User: The target is spore germination protein GerPD from Sporosarcina: MSNTTRPGRNDAPICELLMNLPPLTALTEVVVDGIPFAVTSFININSDTNLAYFLSTVGTTLIVDCDSLSQVSF

The starting nanobody, numbered sequentially, is: EVQLQESGGGLVQAGGSLRLSCAASGSLSAYDILGWYRQAPGKQREVVAVIMSDGSTPYVDSVKGRFTISRDNAKNTVYLQMNSLKPEDTAVYYCNVIGFGSPPWEEWGKGTLVTVSS

The two are predicted to dock like this:
Amino acid sequence: MSNTTRPGRNDAPICELLMNLPPLTALTEVVVDGIPFAVTSFININSDTNLAYFLSTVGTTLIVDCDSLSQVSF
Amino acid sequence: EVQLQESGGGLVQAGGSLRLSCAASGSLSAYDILGWYRQAPGKQREVVAVIMSDGSTPYVDSVKGRFTISRDNAKNTVYLQMNSLKPEDTAVYYCNVIGFGSPPWEEWGKGTLVTVSS
Repeated sequence: MSNTTRPGRNDAPICELLMNLPPLTALTEVVVDGIPFAVTSFININSDTNLAYFLSTVGTTLIVDCDSLSQVSF
Repeated sequence: EVQLQESGGGLVQAGGSLRLSCAASGSLSAYDILGWYRQAPGKQREVVAVIMSDGSTPYVDSVKGRFTISRDNAKNTVYLQMNSLKPEDTAVYYCNVIGFGSPPWEEWGKGTLVTVSS
């Protein structure tokens, strides 16, 4: 059986990175639309909505469209 | 808006156990991520464990094998079973939910203090 379900038009590199990153991985920063945000953790990504969730250093959840991410720092 | 209320915190000796509860005012099936977080005095809030929409339950490494997150949808409650407690587990524990929407939203509980004495 071949796997033919990979959507070609939605293969942003950062989205694919996050879809393969273990939930709760420690991070230091994400860049959203050119603006850096200090974070402590990647929480998860929802592949149905392409929303990525991070815990910020101020104790809030940063929720972003993964297509708006240009950089993730560990 | 949904309200979250944690309970079950308290003082316990190292090696002991506690079970935290987080009662939600609405159905838990409406949320994308349910979770427990903690904040020790003078430290940043950290994730402890979450329940994701696919049912998986990742844990931060420091609690793996000791803590178990679960939920009871009939009671609209999320639990954190904490075993083999250590002094470094001392913190205020917060429940959080992240809900679907446009835009997505989150709610935090007020927290419950867990103190682990040596």

Reply: All structures and binding effects here come from computation, not measurement.

User: The first step is M52Y in the binder's CDR2, where methionine rests against target P23 and N44. Does it raise predicted binding?

Reply: It doesn't; it lowers it sharply. Tyrosine keeps both contacts and hydrogen-bonds to the target's I43 backbone, but binder D32 loses its hydrogen bond to target Y53, and binder I33 and I98 lose some packing. Accommodating the ring may disturb the rest of the interface. The starting sequence remains the working design.

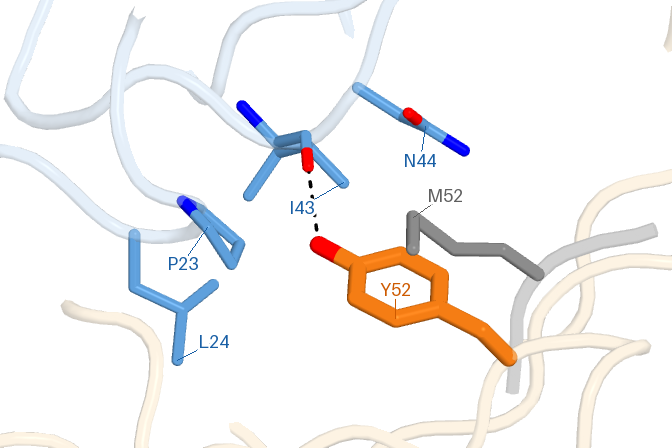
M52Y beside target P23, I43 and N44, with the old side chain gray, the new one orange and target residues blue. Throughout, dashed lines are the polar contacts of just the one model drawn; the discussion ignores those that don't recur across predictions.

User: Both V50 and P58 in CDR2 touch target L24, and P58 also meets P23. Is V50L+P58K likely to harm binding?

Reply: Yes, it is predicted to be very harmful, and no reliable pose emerges. Extra bulk or a charge may suit this nonpolar patch poorly, though the two swaps can't be separated.

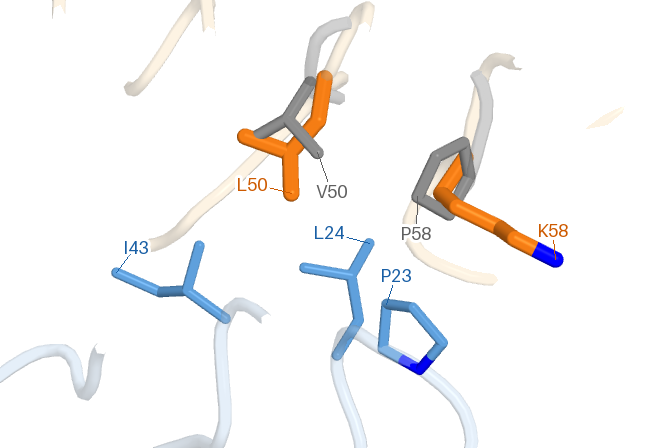
V50L+P58K near target P23, L24 and I43.

User: Binder Y59 only grazes target L24. True or false: Y59W would favor binding.

Reply: False; it is predicted to disfavor binding strongly. The model cannot place the binder with confidence, which so slight an original contact doesn't explain.

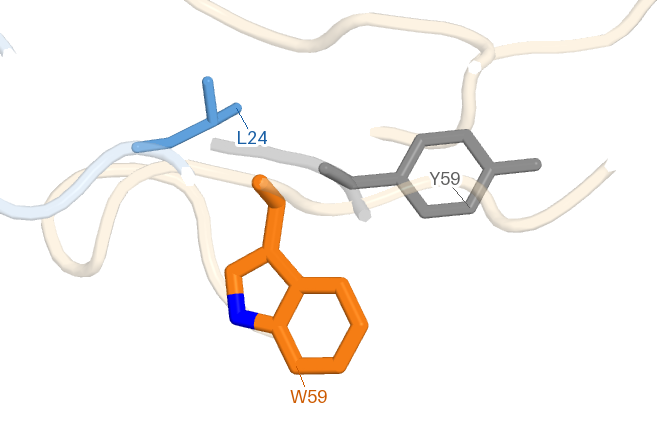
Y59W near target L24.

User: In CDR3, F100 just brushes target N46. Does F100Q raise binding?

Reply: It does in the prediction, and it joins the working design. Glutamine makes no lasting target contact, and binder P104 loses touch with target I63, so the contacts don't explain the gain. Possibly a polar side chain suits this spot better than a ring with little to pack against.

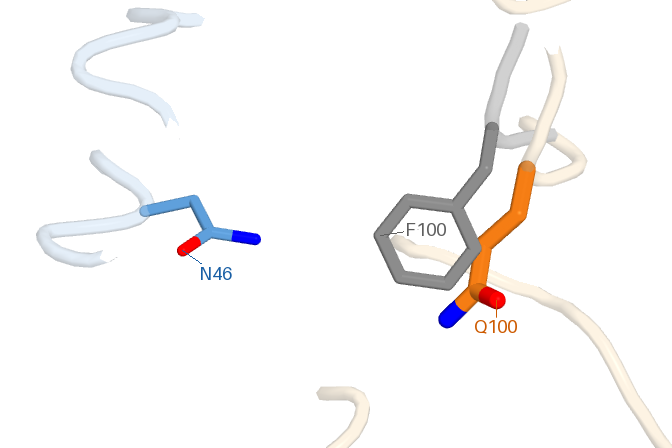
F100Q near target N46.

User: I98, also in CDR3, lies against target Y53 and T61. Is I98V likely to be harmful?

Reply: No, it is predicted to be about neutral. Valine keeps both contacts, and binder P104 regains target I63. A shorter side chain with the same branching near the backbone seems sufficient, but the working design keeps isoleucine.

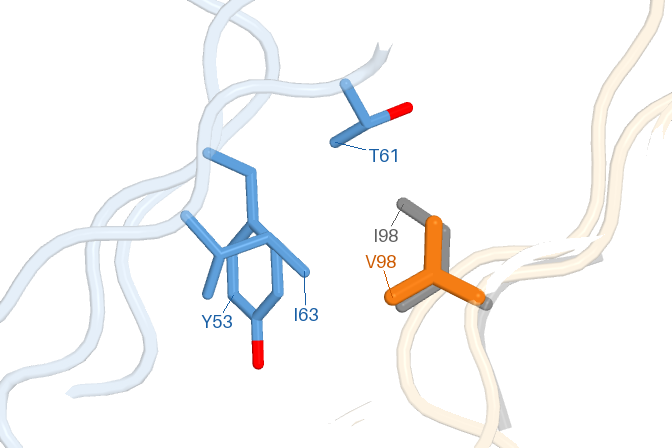
I98V with target Y53, T61 and I63.

User: I33 in CDR1 contacts target I43 and Y53, while P58 sits on target P23 and L24. True or false: I33V+P58F would favor binding.

Reply: True, according to the model, and both swaps carry forward. V33 keeps only Y53, while F58 retains both of proline's partners. Binder D32 now packs against target N46 and binder V60 reaches target L24, although binder Q44 leaves target T40. The binder may sit more snugly, but neither swap can take the credit alone.

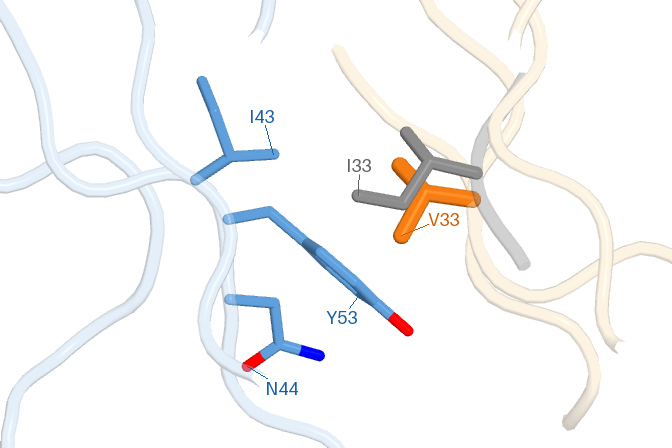
I33V with target I43, N44 and Y53.

User: With F58 now covering target P23 and L24, does F58L raise binding?

Reply: It doesn't; predicted binding falls steeply. Leucine holds only P23 and the pose shifts, with binder V47 losing target I43 and binder V60 losing target L24. Both side chains are nonpolar, so shape probably matters here.

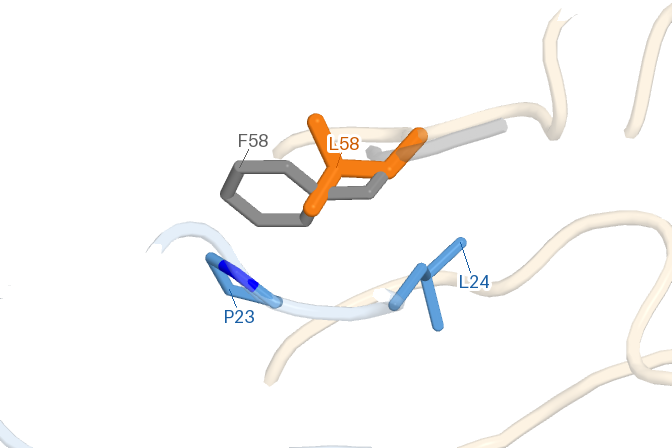
F58L with target P23 and L24.

User: The next step is F58Y+E106Y, changing that same ring and the CDR3 glutamate that lies against target T61. Is it likely to be harmful?

Reply: Yes, severely so in the prediction, which finds no dependable pose. A hydroxyl may be unwelcome beside the nonpolar target P23 and L24, or a ring may crowd T61.

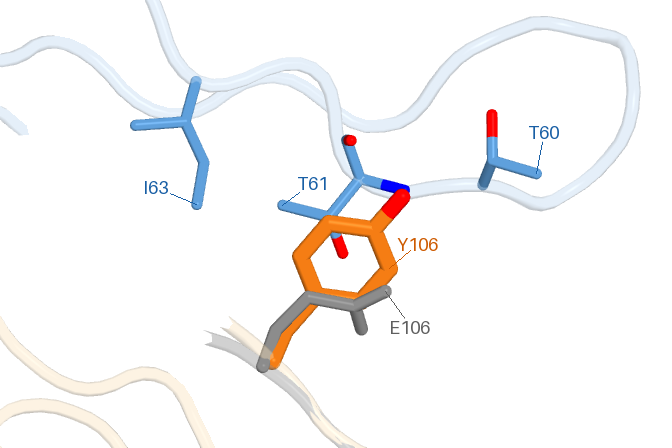
E106Y overlaid on the earlier pose, near target T60, T61 and I63.

User: Back to I98, on target Y53 and T61. True or false: I98L would favor binding.

Reply: False; it is expected to disfavor binding heavily, and the binder's placement becomes uncertain. Leucine matches isoleucine in size but branches farther from the backbone. Since valine is tolerated, the location of the branch may be what counts.

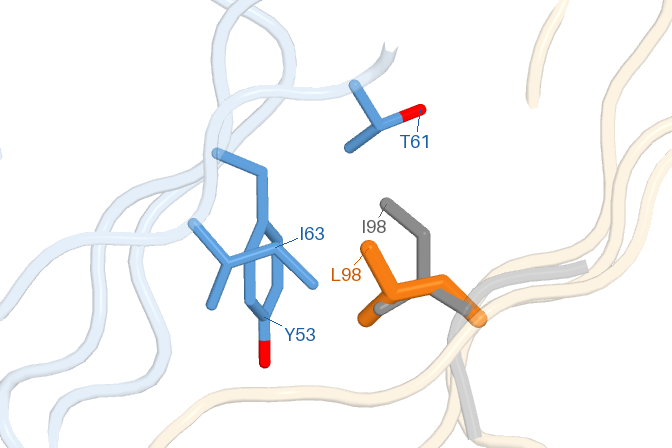
I98L overlaid on the earlier pose, near target Y53, T61 and I63.

User: Does I98F, against those same two target residues, raise binding?

Reply: It doesn't; computed binding drops a long way, with no trustworthy pose. A ring might in principle stack on target Y53, but this space appears to need a compact shape. I98 stays.

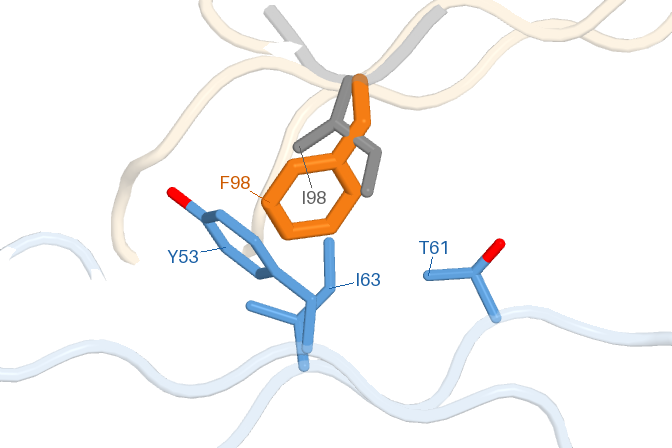
I98F overlaid on the earlier pose, near target Y53, T61 and I63.

User: Is F58Y+E106H likely to be harmful, given that F58 contacts target P23 and L24, and E106 contacts target T61?

Reply: Yes, the predicted harm is large, and no convincing complex forms. Both pairs containing F58Y fare badly, so it could be the shared cause, but each also puts a ring at binder position 106.

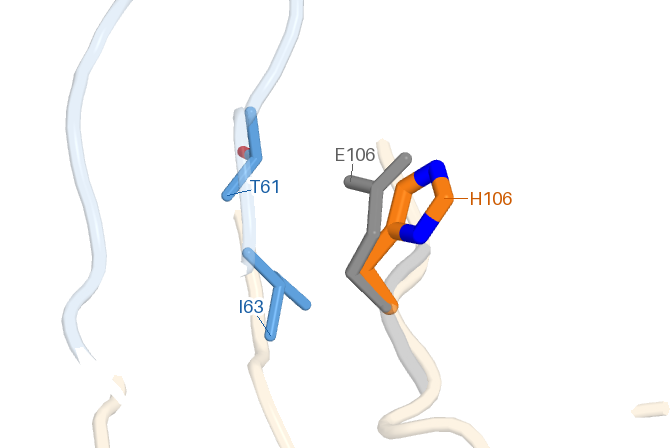
E106H overlaid on the earlier pose, near target T61 and I63.

User: D32 in CDR1 packs against target N46 and Y53 and hydrogen-bonds to both, while E106 touches target T61. True or false: D32Q+E106M would favor binding.

Reply: False; the model has it strongly disfavoring binding and settles on no pose. Both swaps remove a negative charge. Glutamine may also overreach aspartate's partners, and methionine is a poor match for a threonine hydroxyl.

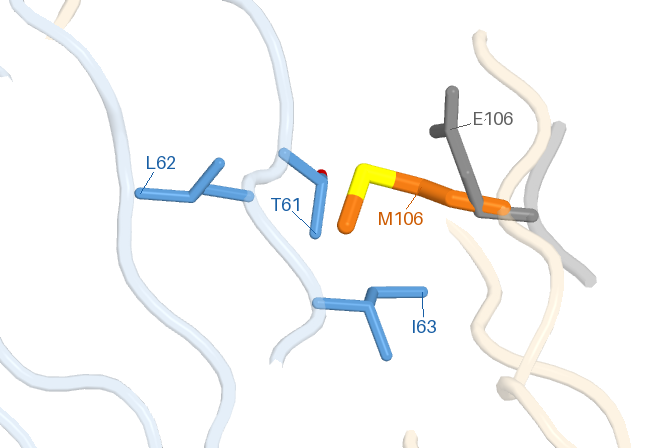
E106M overlaid on the earlier pose, near target T61, L62 and I63.

User: Does D32N alone, at that contact with target N46 and Y53, raise binding?

Reply: It doesn't; predicted binding is far weaker, again without a reliable pose. Asparagine is nearly the same size, but loses the charge and replaces an accepting oxygen with a donor group. That suggests these hydrogen bonds depend on the carboxylate, which the working design keeps.

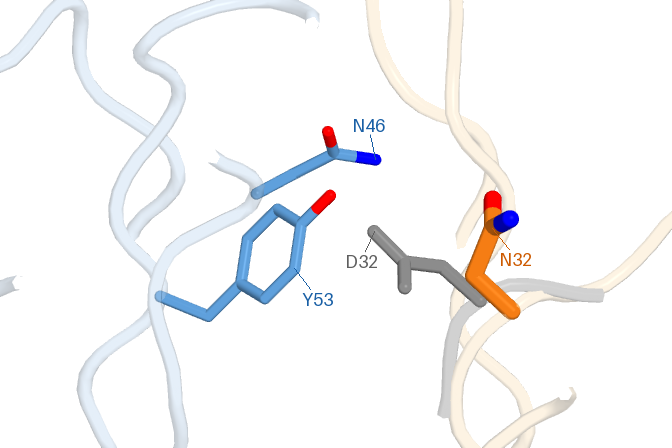
D32N overlaid on the earlier pose, near target N46 and Y53.

User: F58 rests on target P23 and L24, and P104 in CDR3 on target L51 and I63. Is F58A+P104N likely to be harmful?

Reply: No, it is predicted to be beneficial, and both swaps enter the working design. Alanine still touches P23 and L24, while N104 has no stable target contact. Binder I98 and W105 gain target I63, and the binder's G99 backbone hydrogen-bonds to target Y53. Binder M52, V60 and E106 each lose some packing. Removing proline may let CDR3 settle better, though neither swap is tested alone.

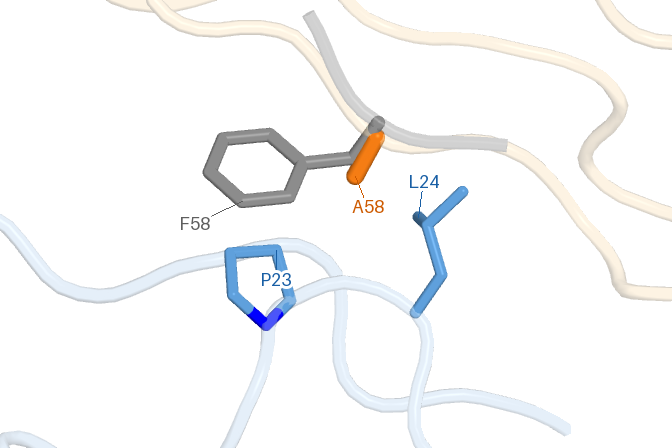
F58A with target P23 and L24.

User: D32 bonds to target N46 and Y53, and A58 touches target P23 and L24. True or false: D32N+A58R would favor binding.

Reply: False; it is predicted to disfavor binding greatly, leaving the pose unresolved. D32N is damaging by itself in the earlier design, so this says little about arginine.

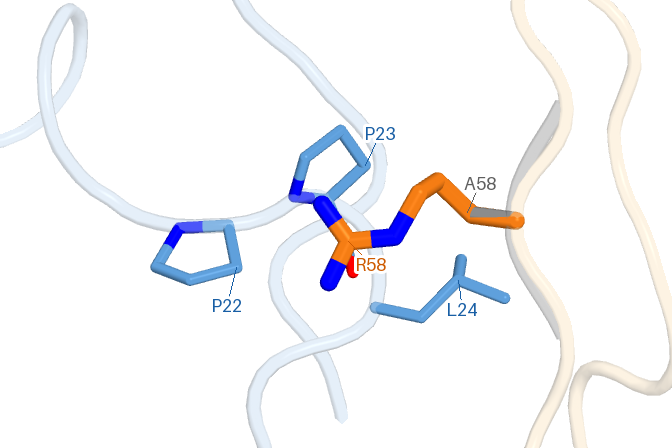
A58R overlaid on the earlier pose, near target P22, P23 and L24.

User: In CDR3, W105 lies against target L51 and I63, and E106 hydrogen-bonds to target T61. Does W105I+E106S raise binding?

Reply: It doesn't; predicted binding is roughly flat, so neither swap is kept. Isoleucine only skims I63, while serine keeps a hydrogen bond to T61 and packs against it. Binder W108 gains target L55, and the bond from binder G99 to target Y53 disappears. Gains and losses may cancel.

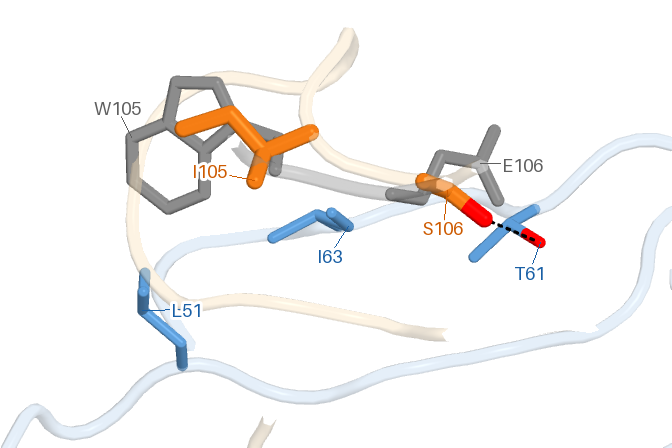
W105I+E106S with target L51, T61 and I63.

User: Is V50R, where the binder's valine meets target L24, likely to be harmful?

Reply: Yes, very harmful in the prediction, with no credible pose. A long, charged side chain probably fits badly against leucine. Together with the earlier pair containing V50L, this hints that room is limited.

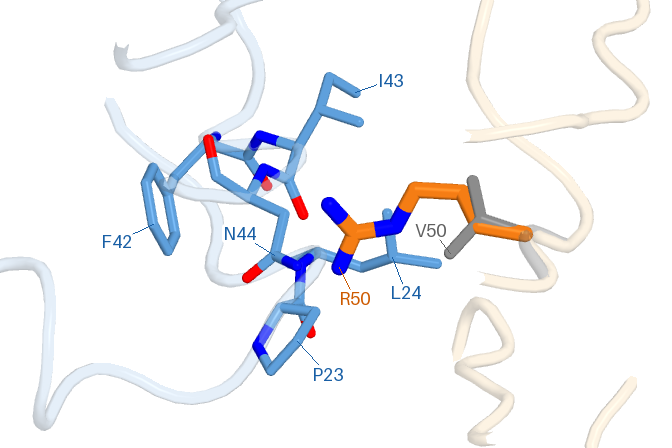
V50R overlaid on the earlier pose, near target P23, L24, F42, I43 and N44.

User: I98 now contacts target Y53, T61 and I63. True or false: I98D would favor binding.

Reply: False; it is computed to disfavor binding strongly. Aspartate still touches Y53 and T61, and both it and binder N96 hydrogen-bond to T61. However, binder positions 98 and 105 lose target I63, and the hydrogen bonds from binder G99 and E106 vanish. The new contacts probably can't repay the cost of burying a charge.

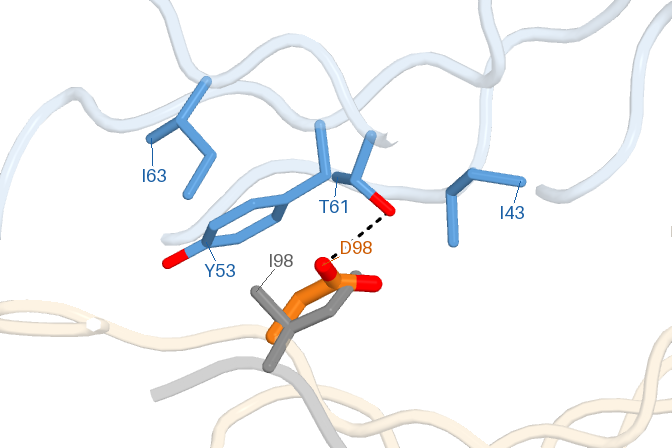
I98D with target I43, Y53, T61 and I63.

User: Which design is best overall, and what does this target want?

Reply: The best carries I33V+P58A+F100Q+P104N. It has a confidently modelled interface and is predicted to bind far better than the start: EVQLQESGGGLVQAGGSLRLSCAASGSLSAYDVLGWYRQAPGKQREVVAVIMSDGSTAYVDSVKGRFTISRDNAKNTVYLQMNSLKPEDTAVYYCNVIGQGSPNWEEWGKGTLVTVSS

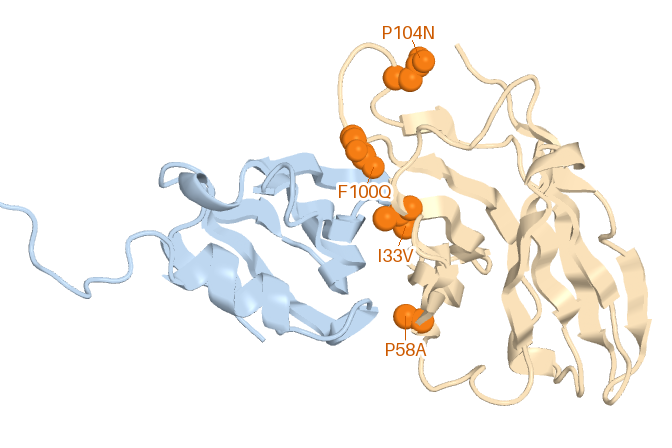
The final complex, with the target pale blue, the binder pale orange and side chains differing from the start as orange spheres.

The predictions favor aspartate at binder position 32, hydrogen-bonding to target N46 and Y53, and isoleucine or valine at 98, against target Y53 and T61. Binder V33 and the G99 backbone also engage Y53.

Target P23 and L24 take nonpolar contacts from binder V47, V50, M52 and A58. Position 58 accommodates proline, phenylalanine or alanine, so size alone is no guide. Binder W105 covers target L51 and I63, and glutamate at 106 hydrogen-bonds to target T61, as serine can when paired with W105I. Positions 100 and 104 can be polar and need no steady contact. Framework Y37, Q44 and R45 meet target L55, T57 and G59 respectively, but are never varied.

The predictions argue against asparagine at binder position 32, arginine at 50, tyrosine at 52, leucine at 58, tryptophan at 59, and leucine, phenylalanine or aspartate at 98. On this surface, they favor compact side chains that preserve the existing fit over added bulk or buried charge.